Engineer: The target is a DUF4145 domain-containing protein from Micrococcaceae: MVNTHLRVLQRFDEEIEQGKPWPRPHCRTCGEGYVSWEKPETARNEQSMKDMDHPGWEPEWVTGTMHVIGHCDYSECKQTVVGVGKFRVDYATSDLGSEYQGIPYSEFYKVEYFNPPLPLLSLPEAVPQNVRNAIDRAAPIIFVDPSSAATVLRASIELFLTNWGIPAYDKNDRRINLHKRIELWKTETGNQEVGEQLLAIKWIGNSGSHEGEPLSVRAVVDGLEFFEAAFNELIVAPELKERVRAVNEAKGRIYAK

The starting nanobody, numbered sequentially along its chain, is: QVQLVESGGGLVQPGGSLRLSCAASGSTSSIARTGWYRQAPGEQRESVASMFRFDVTNYADSVKGRFTISRDNAKNTVALQMNSLKPEDTAVYYCHAVVTRGDQTYDYWGQGTQVTVSS

Backbone model:
Amino acid sequence: MVNTHLRVLQRFDEEIEQGKPWPRPHCRTCGEGYVSWEKPETARNEQSMKDMDHPGWEPEWVTGTMHVIGHCDYSECKQTVVGVGKFRVDYATSDLGSEYQGIPYSEFYKVEYFNPPLPLLSLPEAVPQNVRNAIDRAAPIIFVDPSSAATVLRASIELFLTNWGIPAYDKNDRRINLHKRIELWKTETGNQEVGEQLLAIKWIGNSGSHEGEPLSVRAVVDGLEFFEAAFNELIVAPELKERVRAVNEAKGRIYAK
Amino acid sequence: QVQLVESGGGLVQPGGSLRLSCAASGSTSSIARTGWYRQAPGEQRESVASMFRFDVTNYADSVKGRFTISRDNAKNTVALQMNSLKPEDTAVYYCHAVVTRGDQTYDYWGQGTQVTVSS
């Protein structure tokens, strides 16, 4: 199952070239509209300004900070979103760049932080609020520190499991490690598929913490997708299956006048 | 802080049916899961049926297709409908609930009700 919104978030992990269209994420405030972006504003850093005096100066030496302002396109919302991050100059990959000494150059933007944060998941209303809040704590940090965002997702599994009655502590008051809690989930619910999804999220979170290697936004997006798939299987699909059964049993007569 | 009281046990012939009921009282809004366990003499207590959030259920292989767990949230009751009973289903049946408080879980058990399947 492909979630278009999560793929939109993933596109912010890549630089956006000057003149290219920006991704349009869902609005956090209303959930109905999409954020459209104004042209980014940039400021060169101090070193880039000093570099201009160098006799060998070239435009690709330029780096600095950027911000972008976006607006929800839903007329009853119009929430403003501000993104901040970095920019650099490099050879243009499109014909929309600016020329310097006969060579086309472009600005390349990387947003690191959004305020308000972009929404991560659209969860069924039945999902407990504390689990929603736990997952959503990744939202403000997903682009600036994906490794920490992945750790937040891993921690959210602990709360999910508790909400389903899977113990966090054994008979001796020792904490049960997350891998074993997930195995208990699989055994006690009989649901292997969701258990495998939770396990994958755990490993994503562990990779960011244990190896010291930076994770990509892609890894966090994958973890979010697995969490969404778990809720879809546990809540959405059974409800839909029951709706299908009811229509078939009545041969469509539940819609008749 | 949760009390569980079972009812509905008894003697029945093979192939018969029984319906067990468990009434929950106290802080029932914090119940994360409910279920039924059984224990025959000299055996370990085993899970028979579990009901999780969102009415997700799981059954022991030995009872699948014959037993059905159900819940009435308005009355805070959990029932186990047992059909096509066999002598090997003879056991004391216990209502079970898991309650959450913060990041901890607590198990609560009923007193048990005897089910005897005898020809």

Analyst: Every structure and outcome here reflects a computed view of the interface rather than a laboratory measurement.

Engineer: What does the first step, Q104R in the binder's CDR3, do?

Analyst: It outperforms the start in silico and becomes the reference, the design that later substitutions build on. Both side chains rest against target Y169, but arginine adds a salt bridge to target D173, the likely source of the gain.

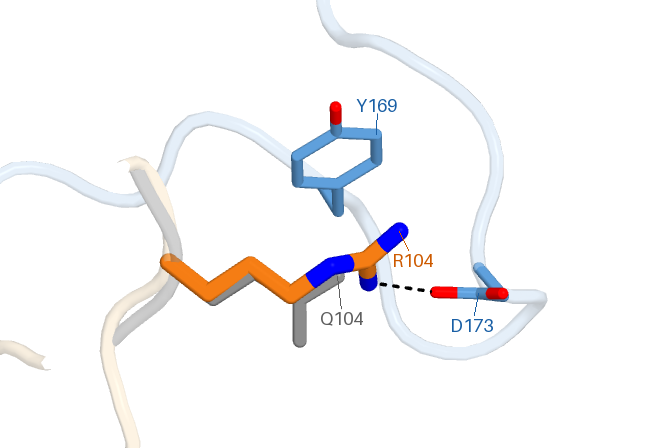
Q104R beside target Y169 and D173, with the old side chain gray, the new one orange and target residues blue. Throughout, dashed lines are the polar contacts of just the one model drawn; the text follows the consensus of the predictions, so the two can differ.

Engineer: And R104N at the same position?

Analyst: That is expected to be a much weaker binder, so R104 stays. Short, neutral asparagine loses the salt bridge and only grazes target T162 and Y169. Neighbouring binder D103 also loses its hydrogen bond to target Y169 and its salt bridge to target R175, suggesting that arginine helps position this loop.

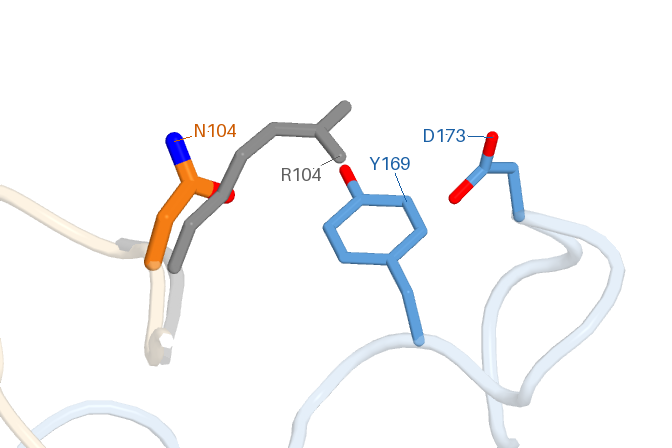
R104N with target Y169 and D173.

Engineer: What about R33Y in CDR1 with V98T and T100H in CDR3?

Analyst: The combination underperforms badly in silico and is dropped. In the reference, binder R33 forms a salt bridge with target E188 and hydrogen-bonds to the backbone of target G165, while binder V98 and T100 touch target G165 and T162, respectively. The variant cannot be placed reliably on the target, so its contacts are unknown. Losing the charge pair may matter, but no substitution can be singled out.

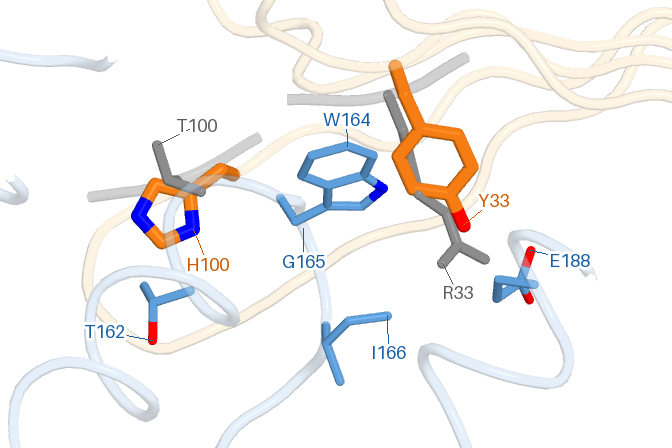
R33Y and T100H with target T162, W164, G165, I166 and E188.

Engineer: How do R53I and F54M in CDR2 fare with D103Y in CDR3?

Analyst: Together they are predicted to be harmful, and the reference stands. I53 extends from target W164 to P128 and N163, and M54 spreads further over the target's hydrophobic patch, reaching V127, P128 and L234. However, Y103 merely leans on target Y169, giving up aspartate's hydrogen bond and salt bridge. Binder R33 also leaves target G165, and binder T100 leaves target T162. These losses may outweigh the added packing.

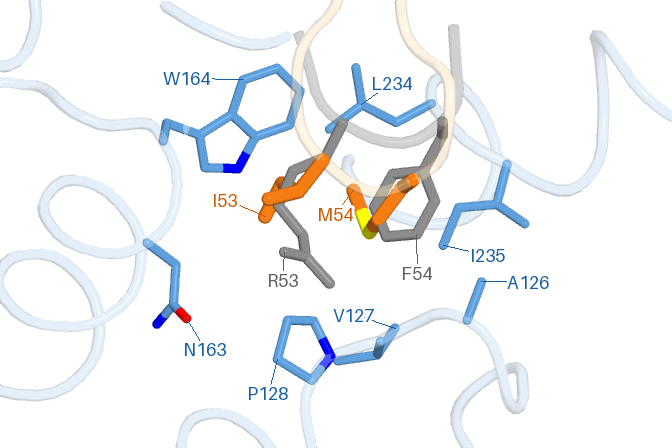
F54M and R53I with target A126, P128, N163, W164 and I235.

Engineer: What happens with G102N in CDR3?

Analyst: It underperforms in silico, so glycine stays. Either residue only brushes target T162, and the contacts don't explain the result. The loop may need glycine's backbone freedom.

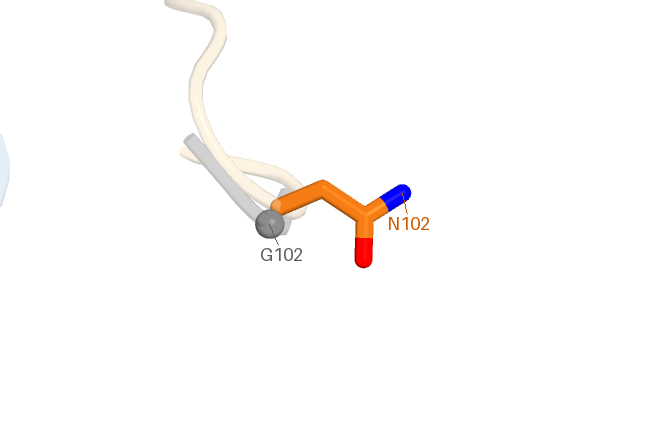
G102N, with no target residue near enough to draw.

Engineer: What does F54V do in CDR2?

Analyst: A weaker binder is expected, and F54 is retained. Valine meets target A126, W164 and I235 as phenylalanine does, but binder R33 loses its hold on target G165. The short, branched side chain may seat the binder differently.

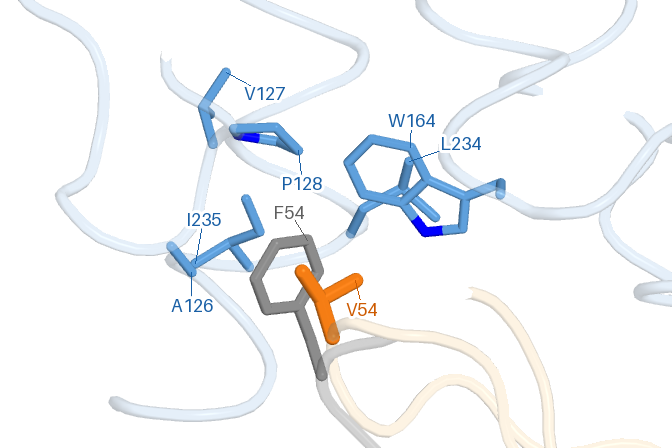
F54V with target A126, W164, I235 and their neighbours.

Engineer: And a polar residue there, F54N?

Analyst: It is predicted to be harmless, though with no gain it is not adopted. Asparagine only skims target A126, W164, L234, I235 and E239. Binder R53 picks up target P128, while binder D103 loses its salt bridge to target R175 and binder T105 parts from target G165. Close packing at 54 thus seems dispensable, and the contacts don't settle why asparagine is tolerated when valine is not.

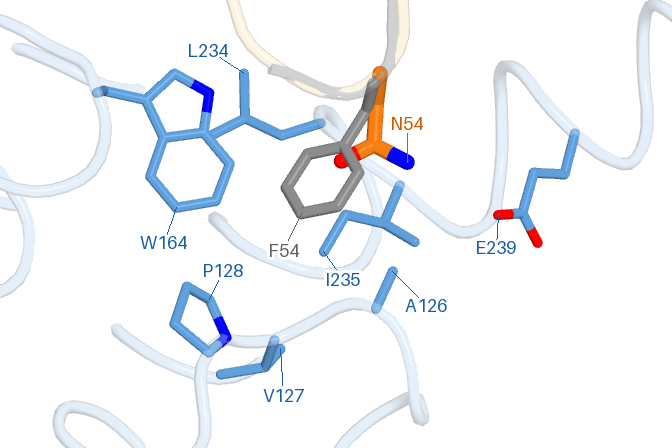
F54N with target A126, W164, L234, I235 and E239.

Engineer: What comes of combining F52Q, F54L and T57Q, all in CDR2?

Analyst: This step is predicted to be very harmful and is discarded. Binder F52 lies across target W164, E188 and T189, whereas glutamine keeps only W164. L54 retains phenylalanine's partners, Q57 loses a faint touch on target T189, and binder R33 no longer packs against target G165. Removing the broad ring at 52 is a plausible cause, but it is not isolated here.

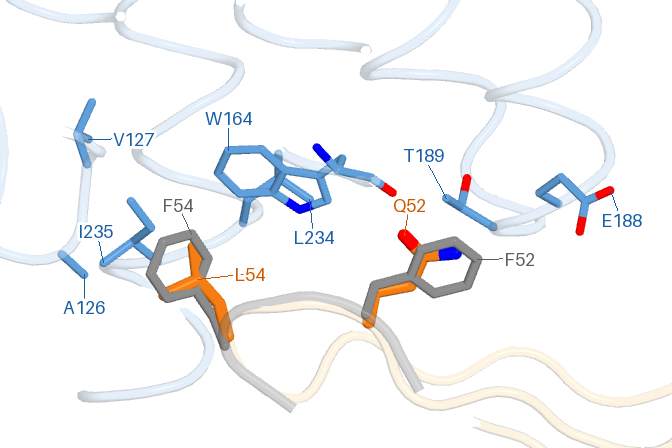
F54L and F52Q with target A126, W164, E188, T189 and I235.

Engineer: How about R53M alone, in the same loop?

Analyst: It is expected to be a stronger binder and becomes the reference. Arginine touches only target W164, while methionine also meets P128 and N163. Binder F54 gains target V127, P128 and F231 as well. A flexible, uncharged side chain probably suits this largely nonpolar patch, and the gain comes even though binder R33 loses its hydrogen bond to target G165.

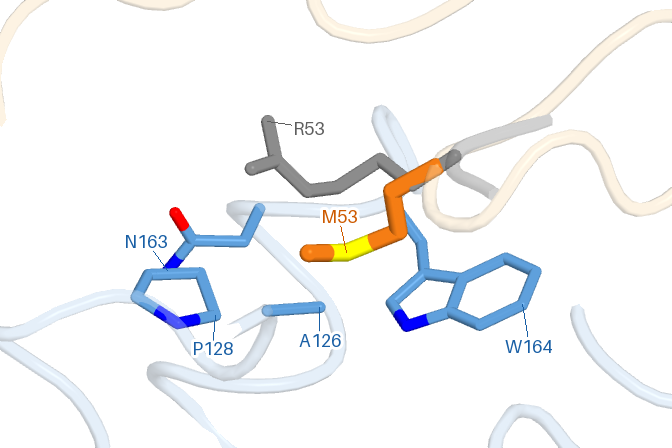
R53M with target A126, P128, N163 and W164.

Engineer: What about F54Y, with V99A and T100V in CDR3?

Analyst: The set is predicted to be helpful, and all three enter the reference. Tyrosine covers less of the patch, but keeps target A126, W164 and I235 and adds a hydrogen bond to the A126 backbone. Binder position 99 has no stable target contact before or after, and V100 sits against target T162 as threonine does. The new bond may contribute, though the credit belongs to the group.

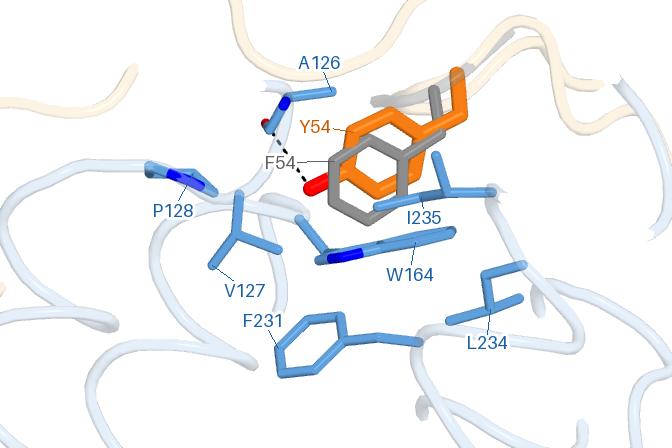
F54Y with target A126, W164, F231, I235 and their neighbours.

Engineer: What does Y54L do from there?

Analyst: Leucine underperforms in silico, so tyrosine stays. It touches the same target residues, A126, W164 and I235, but its side chain cannot hydrogen-bond to the backbone. This suggests that tyrosine offers something that hydrophobic contact alone does not.

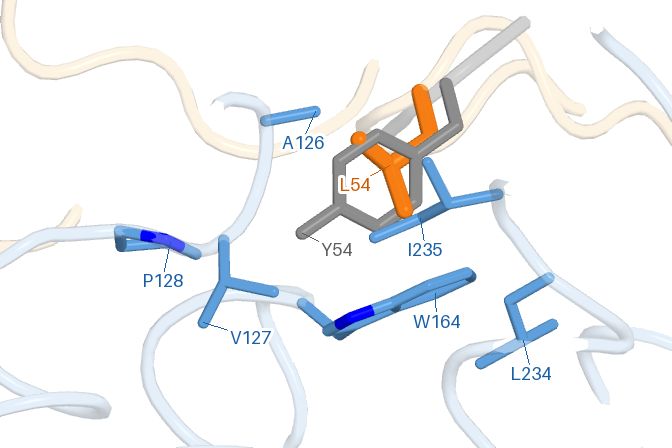
Y54L with target A126, W164, I235 and their neighbours.

Engineer: And T34M in CDR1, D55N in CDR2 and A99S in CDR3?

Analyst: They come out about level in silico, leaving the reference unchanged. None of these positions steadily engages the target with either residue, which fits the lack of effect.

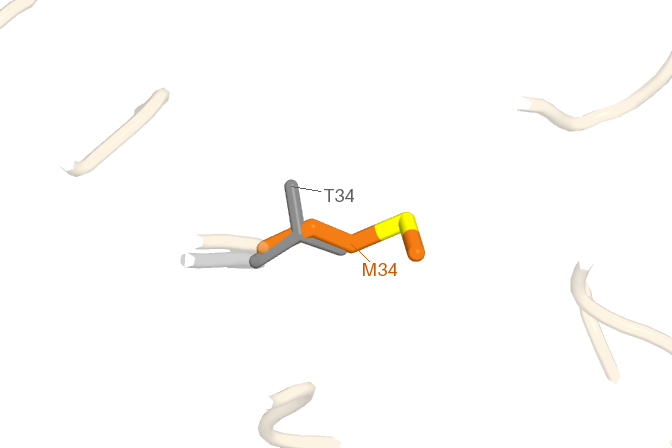
T34M, with no target residue near enough to draw.

Engineer: How does N58A in CDR2 fare?

Analyst: The substitution is predicted to be harmless, but it is not carried forward. Alanine stays against target T189 while losing asparagine's packing and backbone hydrogen bond with target E188. That bond apparently adds little, perhaps because water can take its place.

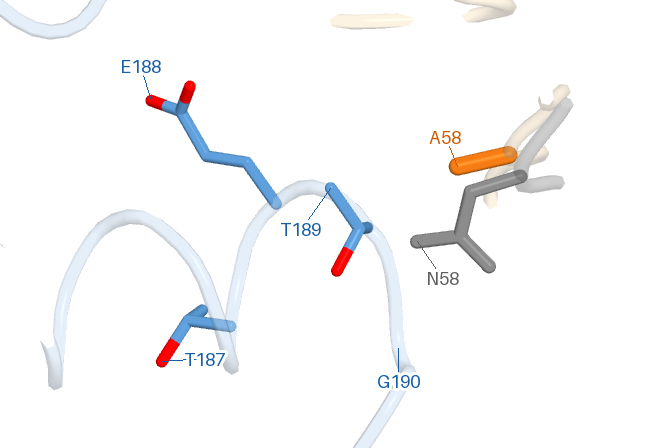
N58A with target T187, E188, T189 and G190.

Engineer: What about A99V, V100T and R104Y together in CDR3?

Analyst: The expected result is a weaker binder, so the reference holds. Positions 99 and 100 return to their starting residues with no change in partners. Y104 keeps target Y169 but cannot form the salt bridge to target D173. Hydrogen bonds from binder Y54 to target A126 and from binder D103 to target Y169 also vanish. A cost for losing arginine fits the earlier steps at 104, although the reversions may share the blame.

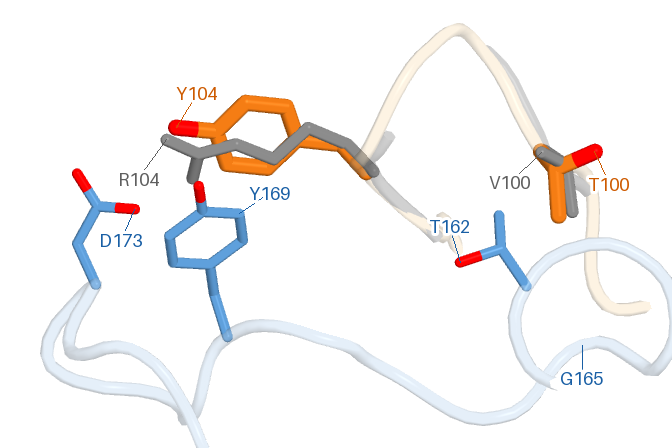
R104Y and V100T with target T162, G165, Y169 and D173.

Engineer: Which design is best overall?

Analyst: The one carrying R53M, F54Y, V99A, T100V and Q104R. It far outperforms the start in silico and has a confidently predicted interface: QVQLVESGGGLVQPGGSLRLSCAASGSTSSIARTGWYRQAPGEQRESVASMFMYDVTNYADSVKGRFTISRDNAKNTVALQMNSLKPEDTAVYYCHAVAVRGDRTYDYWGQGTQVTVSS

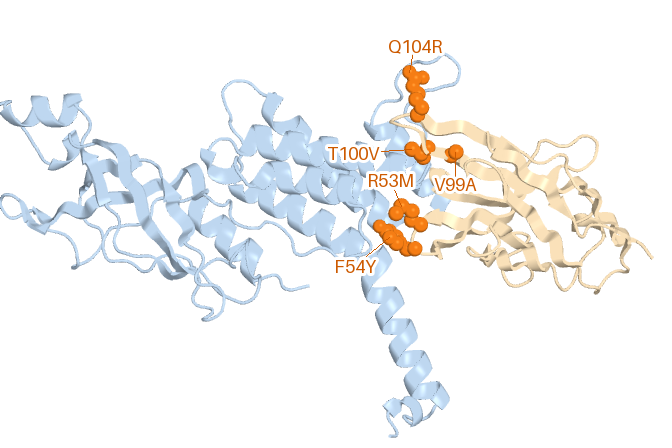
The final complex, with the target pale blue, the binder pale orange and side chains that differ from the start as orange spheres.

Engineer: What does this target want from a binder?

Analyst: The predictions favor a long, positive side chain at binder 104, lying on target Y169 and pairing with D173. Around target W164, they favor methionine at binder 53 and a tyrosine at 54 that reaches the backbone of target A126.

They also support keeping binder R33 paired with target E188, aromatic binder F52 across target W164, E188 and T189, and binder D103 bonded to target Y169, though that evidence comes from combined substitutions. Binder positions 34, 55, 58 and 99 appear tolerant of the changes tried.

The predictions disfavor asparagine at binder 102 or 104, and valine or leucine at 54, even though those two keep touching the hydrophobic patch.